Side-chain replacements in a nanobody against ribosomal protein eL31

An exposed phenylalanine, set among acidic side chains on a sheet of strands, marks this site on large ribosomal subunit protein eL31 from Halorubrum lacusprofundi. The binder is a 119-residue nanobody. However plausible they look, all structures and binding effects here are computed, not measured.

Target sequence: MSTSDFEERVVTVPLRDANDKPIQERADFAMKIVREHLAQHFSVDEAEVVLDTTVNEAVWANGRQNPPSKVRVRAARFVEDGEPVVEAEYAE

Starting nanobody: QLQLQESGPGLVKPSETLSLTCTVSGGSISSAFIYNGWIRQPPGKGLEWIGHIQAFGYAKYEPSLENRVTISVDTSKNQFSLKLSSVTAADTAVYYCARELRMSGKEHRGQGTLVTVSS

Predicted starting complex, target first:
């Protein structure tokens, strides 16, 4: 009996895999991790994940070379006209 | 299926308060990511944004209307409402409720209800 309900939750996204990249790529790769993690978590394509600018601000807060080890985001999945979308903002 | 339905009186006397309710089915209205709002279309004119409300009571209104408009949410009934006070004939319009996702901009709109301000 699942419907087009959405679920709003805080998701902790680990970012340590960004440390596998050269230091000049780490914040960019961390943003990719966030998008991929949310896409997998909510069972959507990455193109269906929309991140508020606050997420980018949190990941880049200490510069390109020093993303945090994790980021917490508030996110929800919506089904709009049969198509899913995930929206996310920084939760601290 | 997410659906929105406007309800309320179709005729309002000048100087009184226009009051409409939007009932949402097939989806929640209580989210930081949702704007629940109202737009209108006066006869022969384009769409005019009235305002919206976000979860936790954050409301934003069209500046020219903000002294007369209140939008509120009743989460227990999955409804939100419009009150527009001190109406004149200029407020005659088809009123639509709308639910918009904050970031993607995806919008669902009701079919609209005509409200006529007349003696």
């Amino acid at each position: 009996m699942s419907t087009s309900d959405f679920e709003e939750r805080v998701v902790t996204v680990p970012l340590r895999d960004a440390n596998d990249k050269p230091i000049q790529e780490r914040a960019d790769f961390a943003m990719k991790i966030v998008r991929e993690h949310l896409a997998q978590h909510f069972s959507v394509d990455e193109a269906e994940v929309v991140l508020d600018t606050t997420v980018n601000e949190a990941v880049w807060a200490n510069g390109r070379q020093n993303p945090p080890s994790k980021v917490r985001v508030r996110a929800a999945r919506f089904v709009e006209d049969g198509e899913p979308v995930v929206e996310a903002e920084y939760a601290e | 299926q997410l659906q929105l339905q406007e309800s309320g009186p179709g005729l309002v006397k000048p100087s009184e308060t226009l009051s409409l309710t939007c009932t949402v089915s097939g989806g929640s209205i209580s989210s930081a990511f949702i704007y629940n709002g109202w737009i209108r279309q006066p006869p022969g004119k384009g769409l005019e944004w009235i305002g919206h409300i976000q979860a936790f009571g954050y409301a934003k209104y069209e500046p020219s209307l903000e002294n007369r408009v209140t939008i509120s949410v009743d989460t227990s009934k999955n409804q939100f409402s419009l009150k527009l006070s001190s109406v004149t004939a200029a407020d005659t319009a088809v009123y639509y409720c709308a639910r918009e996702l904050r970031m993607s901009g995806k919008e669902h709109r009701g079919q609209g209800t005509l409200v006529t301000v007349s003696s």

Numbering runs sequentially along each chain and follows no antibody scheme. At the start, the binder's CDR1 lies against target F6, E8 and F78, while CDR3 meets target E80, E87 and E89. Each round modifies the reference, meaning the best design so far, and is judged against it.

For binding to the target, is M103L an upgrade or a downgrade?

Prediction: An upgrade, and it becomes the reference. In CDR3, leucine keeps methionine's contacts with target V50, D52 and E87, including the backbone hydrogen bond to E87, but gives up A88 and E89. Binder L101 also leaves E87. Lost contacts do not explain a gain, though the less flexible leucine may cost less to hold in place.

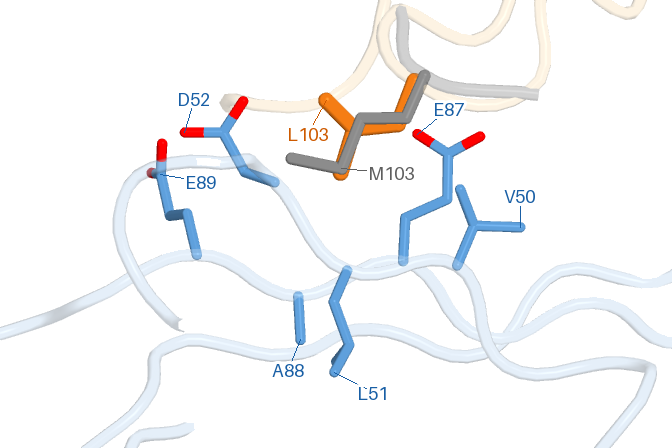
M103L beside target V50, D52 and E87, with the old side chain gray, the new one orange and target residues blue. In every panel, a dashed line is a polar contact in that particular model; a bond that most other predictions lack is treated as absent in the text.

Is it true, as a colleague thinks, that A32V+K106R binds more poorly than the reference?

Prediction: No, it binds slightly more strongly, and both replacements carry forward. Lysine in CDR3 only grazes target E80 and E83, whereas arginine rests against E83 and V85 and hydrogen-bonds to the E83 backbone. In CDR1, valine loses alanine's backbone hydrogen bond to target E8. Arginine's reach may outweigh that loss, but neither replacement is tested alone.

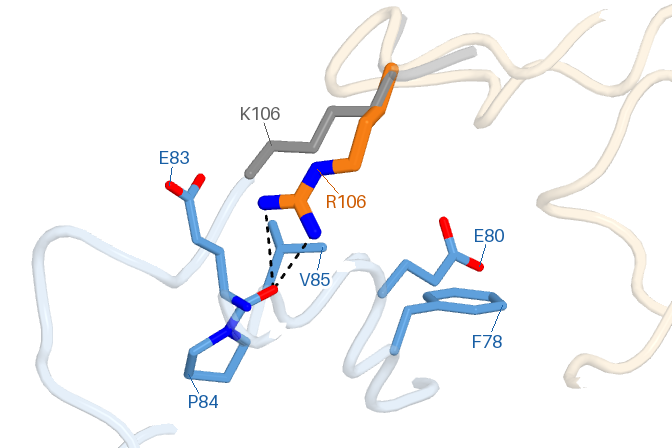
K106R beside target E80, E83 and V85.

Would you keep R102K or drop it?

Prediction: Either way; binding does not shift, and the reference stays. Both side chains form a salt bridge from CDR3 to target E89, suggesting that either positive group serves.

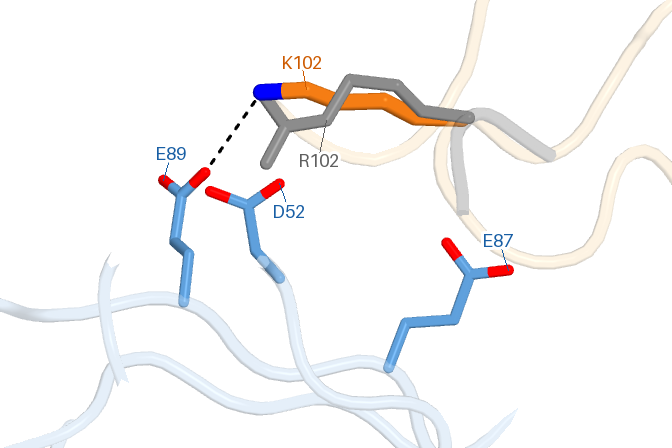
R102K beside target D52, E87 and E89.

Is the nanobody a worse binder after S104Y?

Prediction: Yes, it binds worse. Tyrosine keeps the backbone hydrogen bond to target E87 and reaches V50 and V85, but serine's side-chain bond to E87 disappears. Nearby in CDR3, R106 loses its bond to target E83 and its contact with V85. The extra nonpolar contact apparently cannot repay these losses.

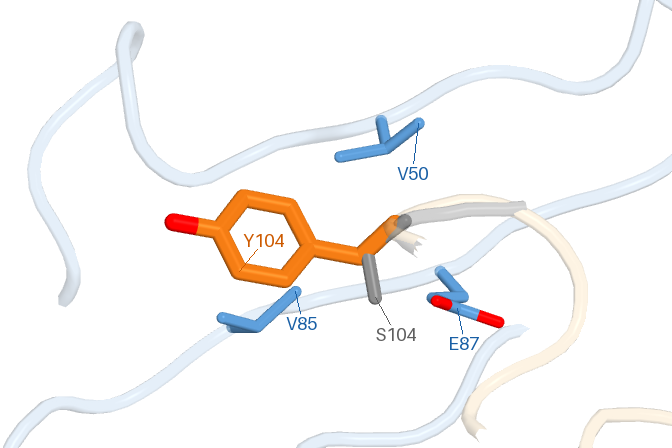
S104Y beside target V50, V85 and E87.

Is F56D+R102K a stronger or weaker binder than the reference?

Prediction: Neither, it is about on par and is not adopted. Lysine again preserves the salt bridge to target E89. Binder position 56, in CDR2, makes no lasting target contact as phenylalanine or aspartate, which probably explains why so different a residue is tolerated.

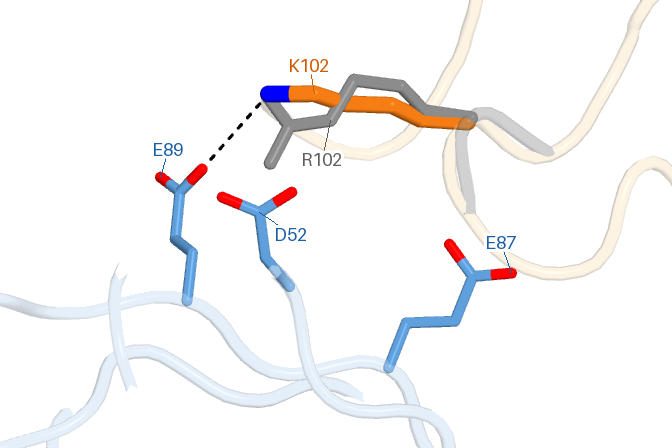
R102K, from F56D+R102K, near target D52, E87 and E89.

Does G26Y+S31H give better affinity than the reference has?

Prediction: No, poorer affinity. In CDR1, tyrosine finds target M1, where glycine has no partner. Histidine lies against target E8 without serine's hydrogen bond, and binder S28 exchanges its contact with target F6 for a bond to D5. Losing the E8 bond is a plausible cause, although either replacement could be responsible.

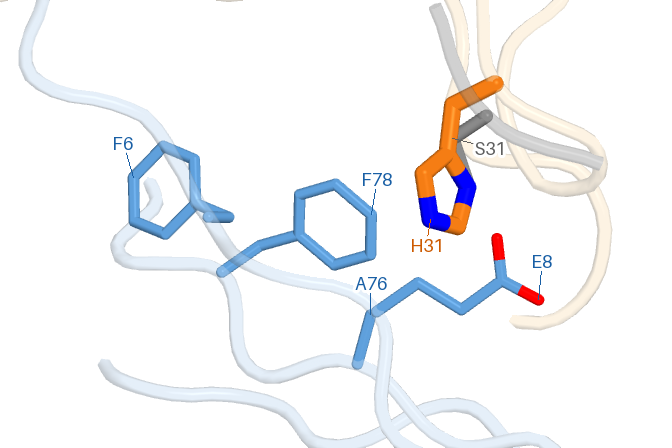
S31H beside target F6, E8 and F78.

Is R102Y an upgrade or a downgrade for binding?

Prediction: A downgrade. Tyrosine trades the salt bridge with target E89 for a hydrogen bond to D52. Since lysine is tolerated here, positive charge seems to be what this acidic patch rewards.

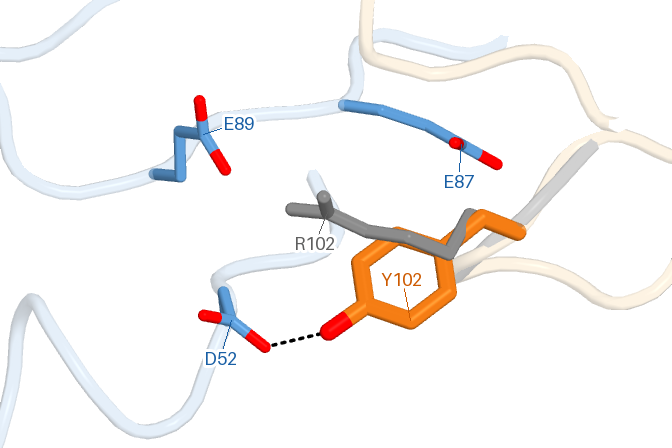
R102Y beside target D52, E87 and E89.

A colleague expects S31T+I34A to bind more poorly than the reference. Do you agree?

Prediction: Yes, it binds more poorly. Threonine retains the hydrogen bond to target E8 and adds contact with F6 and F78, while alanine loses isoleucine's hold on F78. Shortening binder residue 34 looks the likelier cause, though the pair does not isolate it.

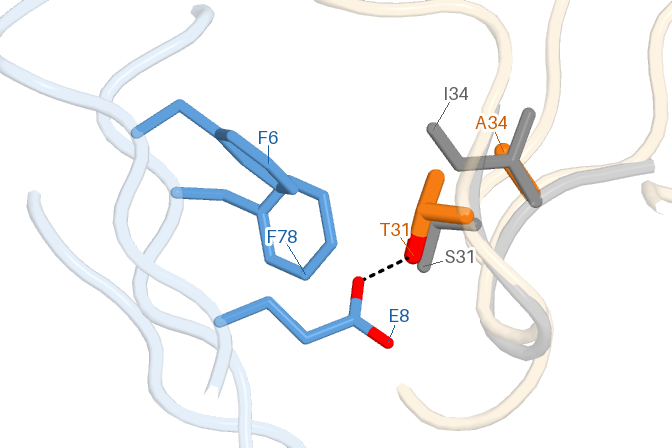
S31T+I34A beside target F6, E8 and F78.

Should I34L be kept or dropped?

Prediction: Either way; binding is much the same, so isoleucine stays. Leucine also lies against target F78, suggesting that a nonpolar side chain of this size works with either branching pattern.

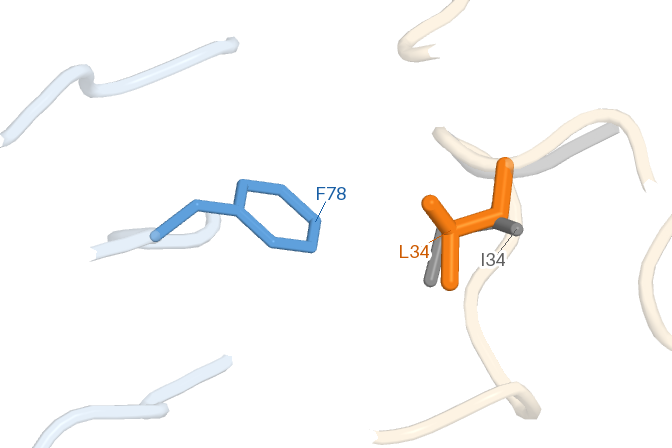
I34L beside target F78.

After S28P+F56S, does the nanobody bind worse than the reference?

Prediction: No, it binds better, and both replacements join the reference. In CDR1, proline keeps serine's contact with target F6 and adds F78, while binder V32 settles against target R74. Binder position 56 still has no stable partner. Proline's nonpolar ring may suit the two aromatic rings and stiffen the loop, but a contribution from F56S cannot be excluded.

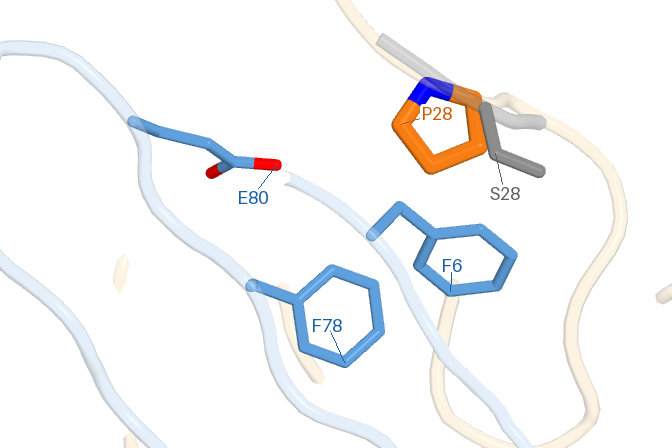
S28P beside target F6, F78 and E80.

Is R99N+L101Y stronger or weaker than the reference?

Prediction: Much weaker. In CDR3, asparagine loses arginine's salt bridge to target E80, while tyrosine touches F78 as leucine does. Binder P28 also leaves F78. New salt bridges from binder R106 to target E48 and E83 do not rescue the design. The missing E80 pairing may matter most, though tyrosine's bulk could contribute.

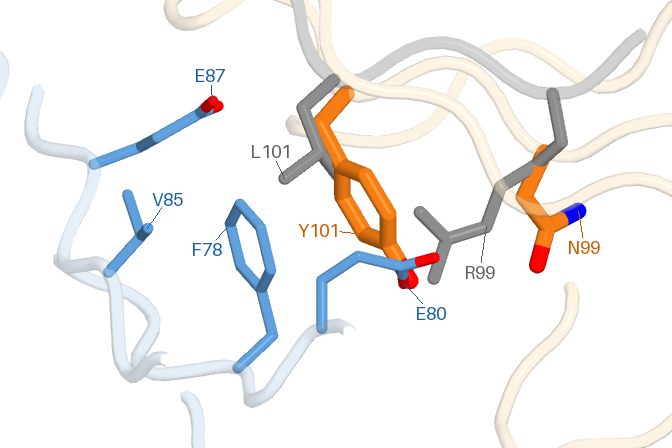
R99N+L101Y beside target F78, E80, V85 and E87.

Does F33K+R99N improve on the reference's affinity?

Prediction: No, affinity is far poorer. In the reference, binder F33 nestles among target E8, R74, A75, A76, F78, E87, A88 and E89, and binder R99 pairs with E80. The variant cannot be placed reliably on the target, so its contacts are unknown. Removing the ring and the salt bridge together probably takes away much of the grip.

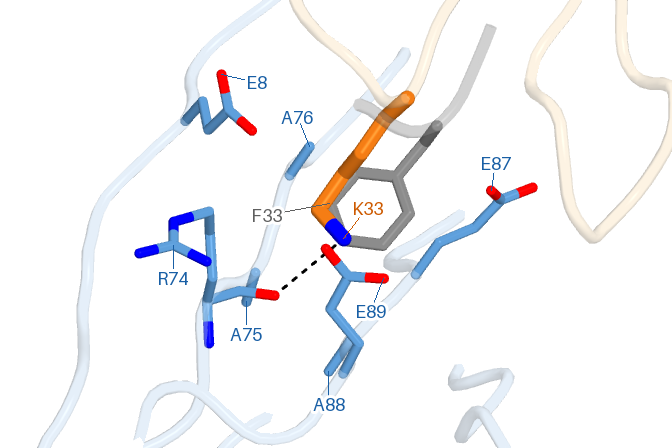
F33K with target E8, R74, A76, E87 and E89.

Would P28D+I34F be an upgrade or a downgrade?

Prediction: A large downgrade. Aspartate loses proline's contacts with target F6 and F78. The new phenylalanine touches both, but binder S31 no longer bonds to target E8. A negative charge may be unwelcome on this aromatic and acidic surface, and the larger ring may displace CDR1.

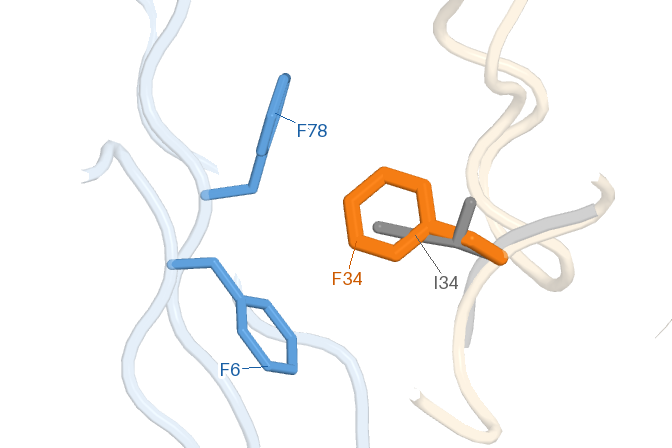
I34F beside target F6 and F78.

Is a colleague correct that H108N binds more poorly than the reference?

Prediction: No, binding is comparable, and the reference is unchanged. Histidine in CDR3 hydrogen-bonds to target D81, whereas asparagine only brushes E80 and D81. That bond appears to contribute little.

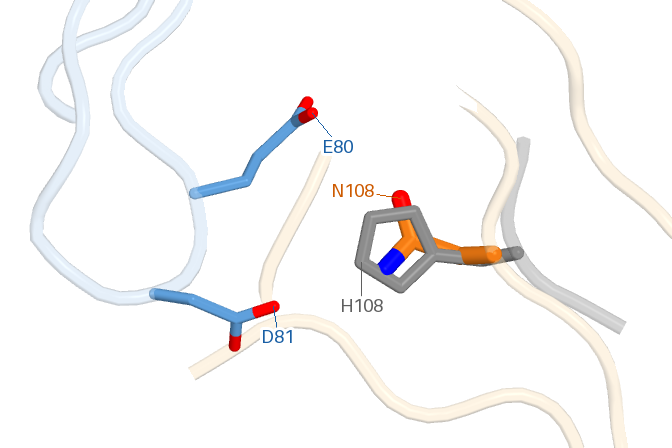
H108N beside target E80 and D81.

With S28P+F56S now in place, would you keep R102K or drop it?

Prediction: Either way; binding holds level, and arginine remains. Lysine keeps the salt bridge to target E89, and an added backbone hydrogen bond to E87 brings no evident benefit.

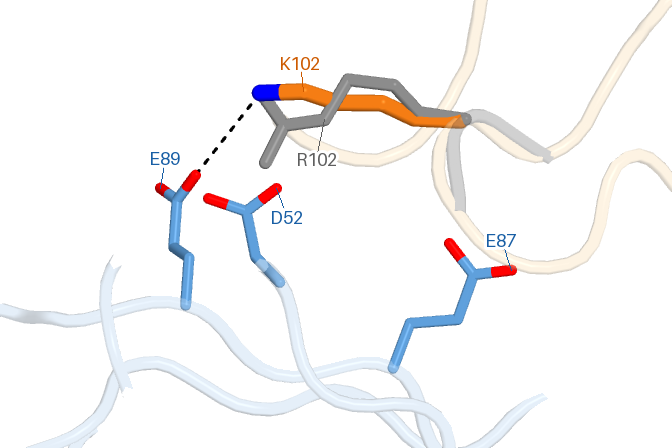
R102K with target D52, E87 and E89.

Does P28S+L103I leave the nanobody a worse binder than the reference?

Prediction: Yes, it binds worse. Serine touches target F6 but lacks proline's contact with F78, and binder S31 loses its bond to target E8. Isoleucine keeps leucine's contacts and adds target A88. This points toward the loss of proline, without clearing isoleucine.

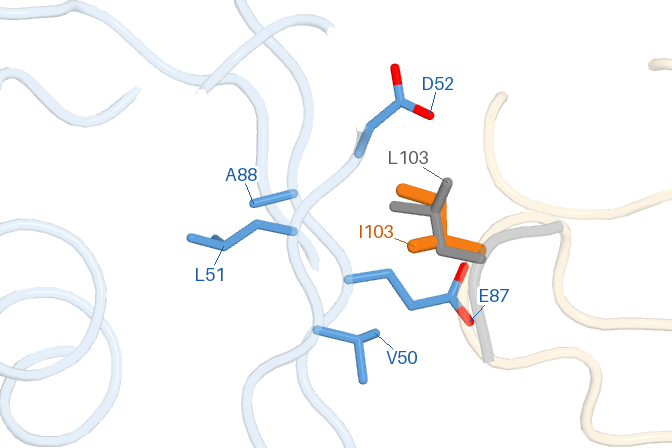
L103I beside target V50, D52, E87 and A88.

The best design overall is S28P+A32V+F56S+M103L+K106R. It is predicted to bind far better than the start, and its interface is modelled with confidence.

Its sequence: QLQLQESGPGLVKPSETLSLTCTVSGGPISSVFIYNGWIRQPPGKGLEWIGHIQASGYAKYEPSLENRVTISVDTSKNQFSLKLSSVTAADTAVYYCARELRLSGREHRGQGTLVTVSS

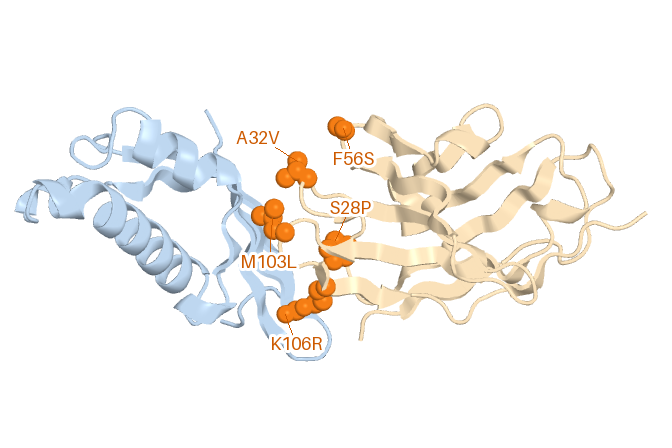
The final complex, with the target pale blue, the binder pale orange and side chains that differ from the start as orange spheres.

The predictions favor a binder that covers target F6 and F78 with nonpolar side chains and meets the surrounding glutamates with positive charges and hydrogen bonds. In CDR1, that means proline at 28, a small hydroxyl at 31 for target E8, phenylalanine at 33, and isoleucine or leucine at 34. In CDR3, it means arginine at 99 for target E80, arginine or lysine at 102 for E89, leucines at 101 and 103, serine at 104 for E87, and perhaps arginine at 106. Binder positions 56 and 108 appear more forgiving.

The predictions disfavor tyrosine at 102 or 104. Less certainly, because the evidence comes from paired replacements, they also disfavor aspartate at 28, histidine at 31, lysine at 33, a much smaller or larger residue at 34, and loss of the charge at 99.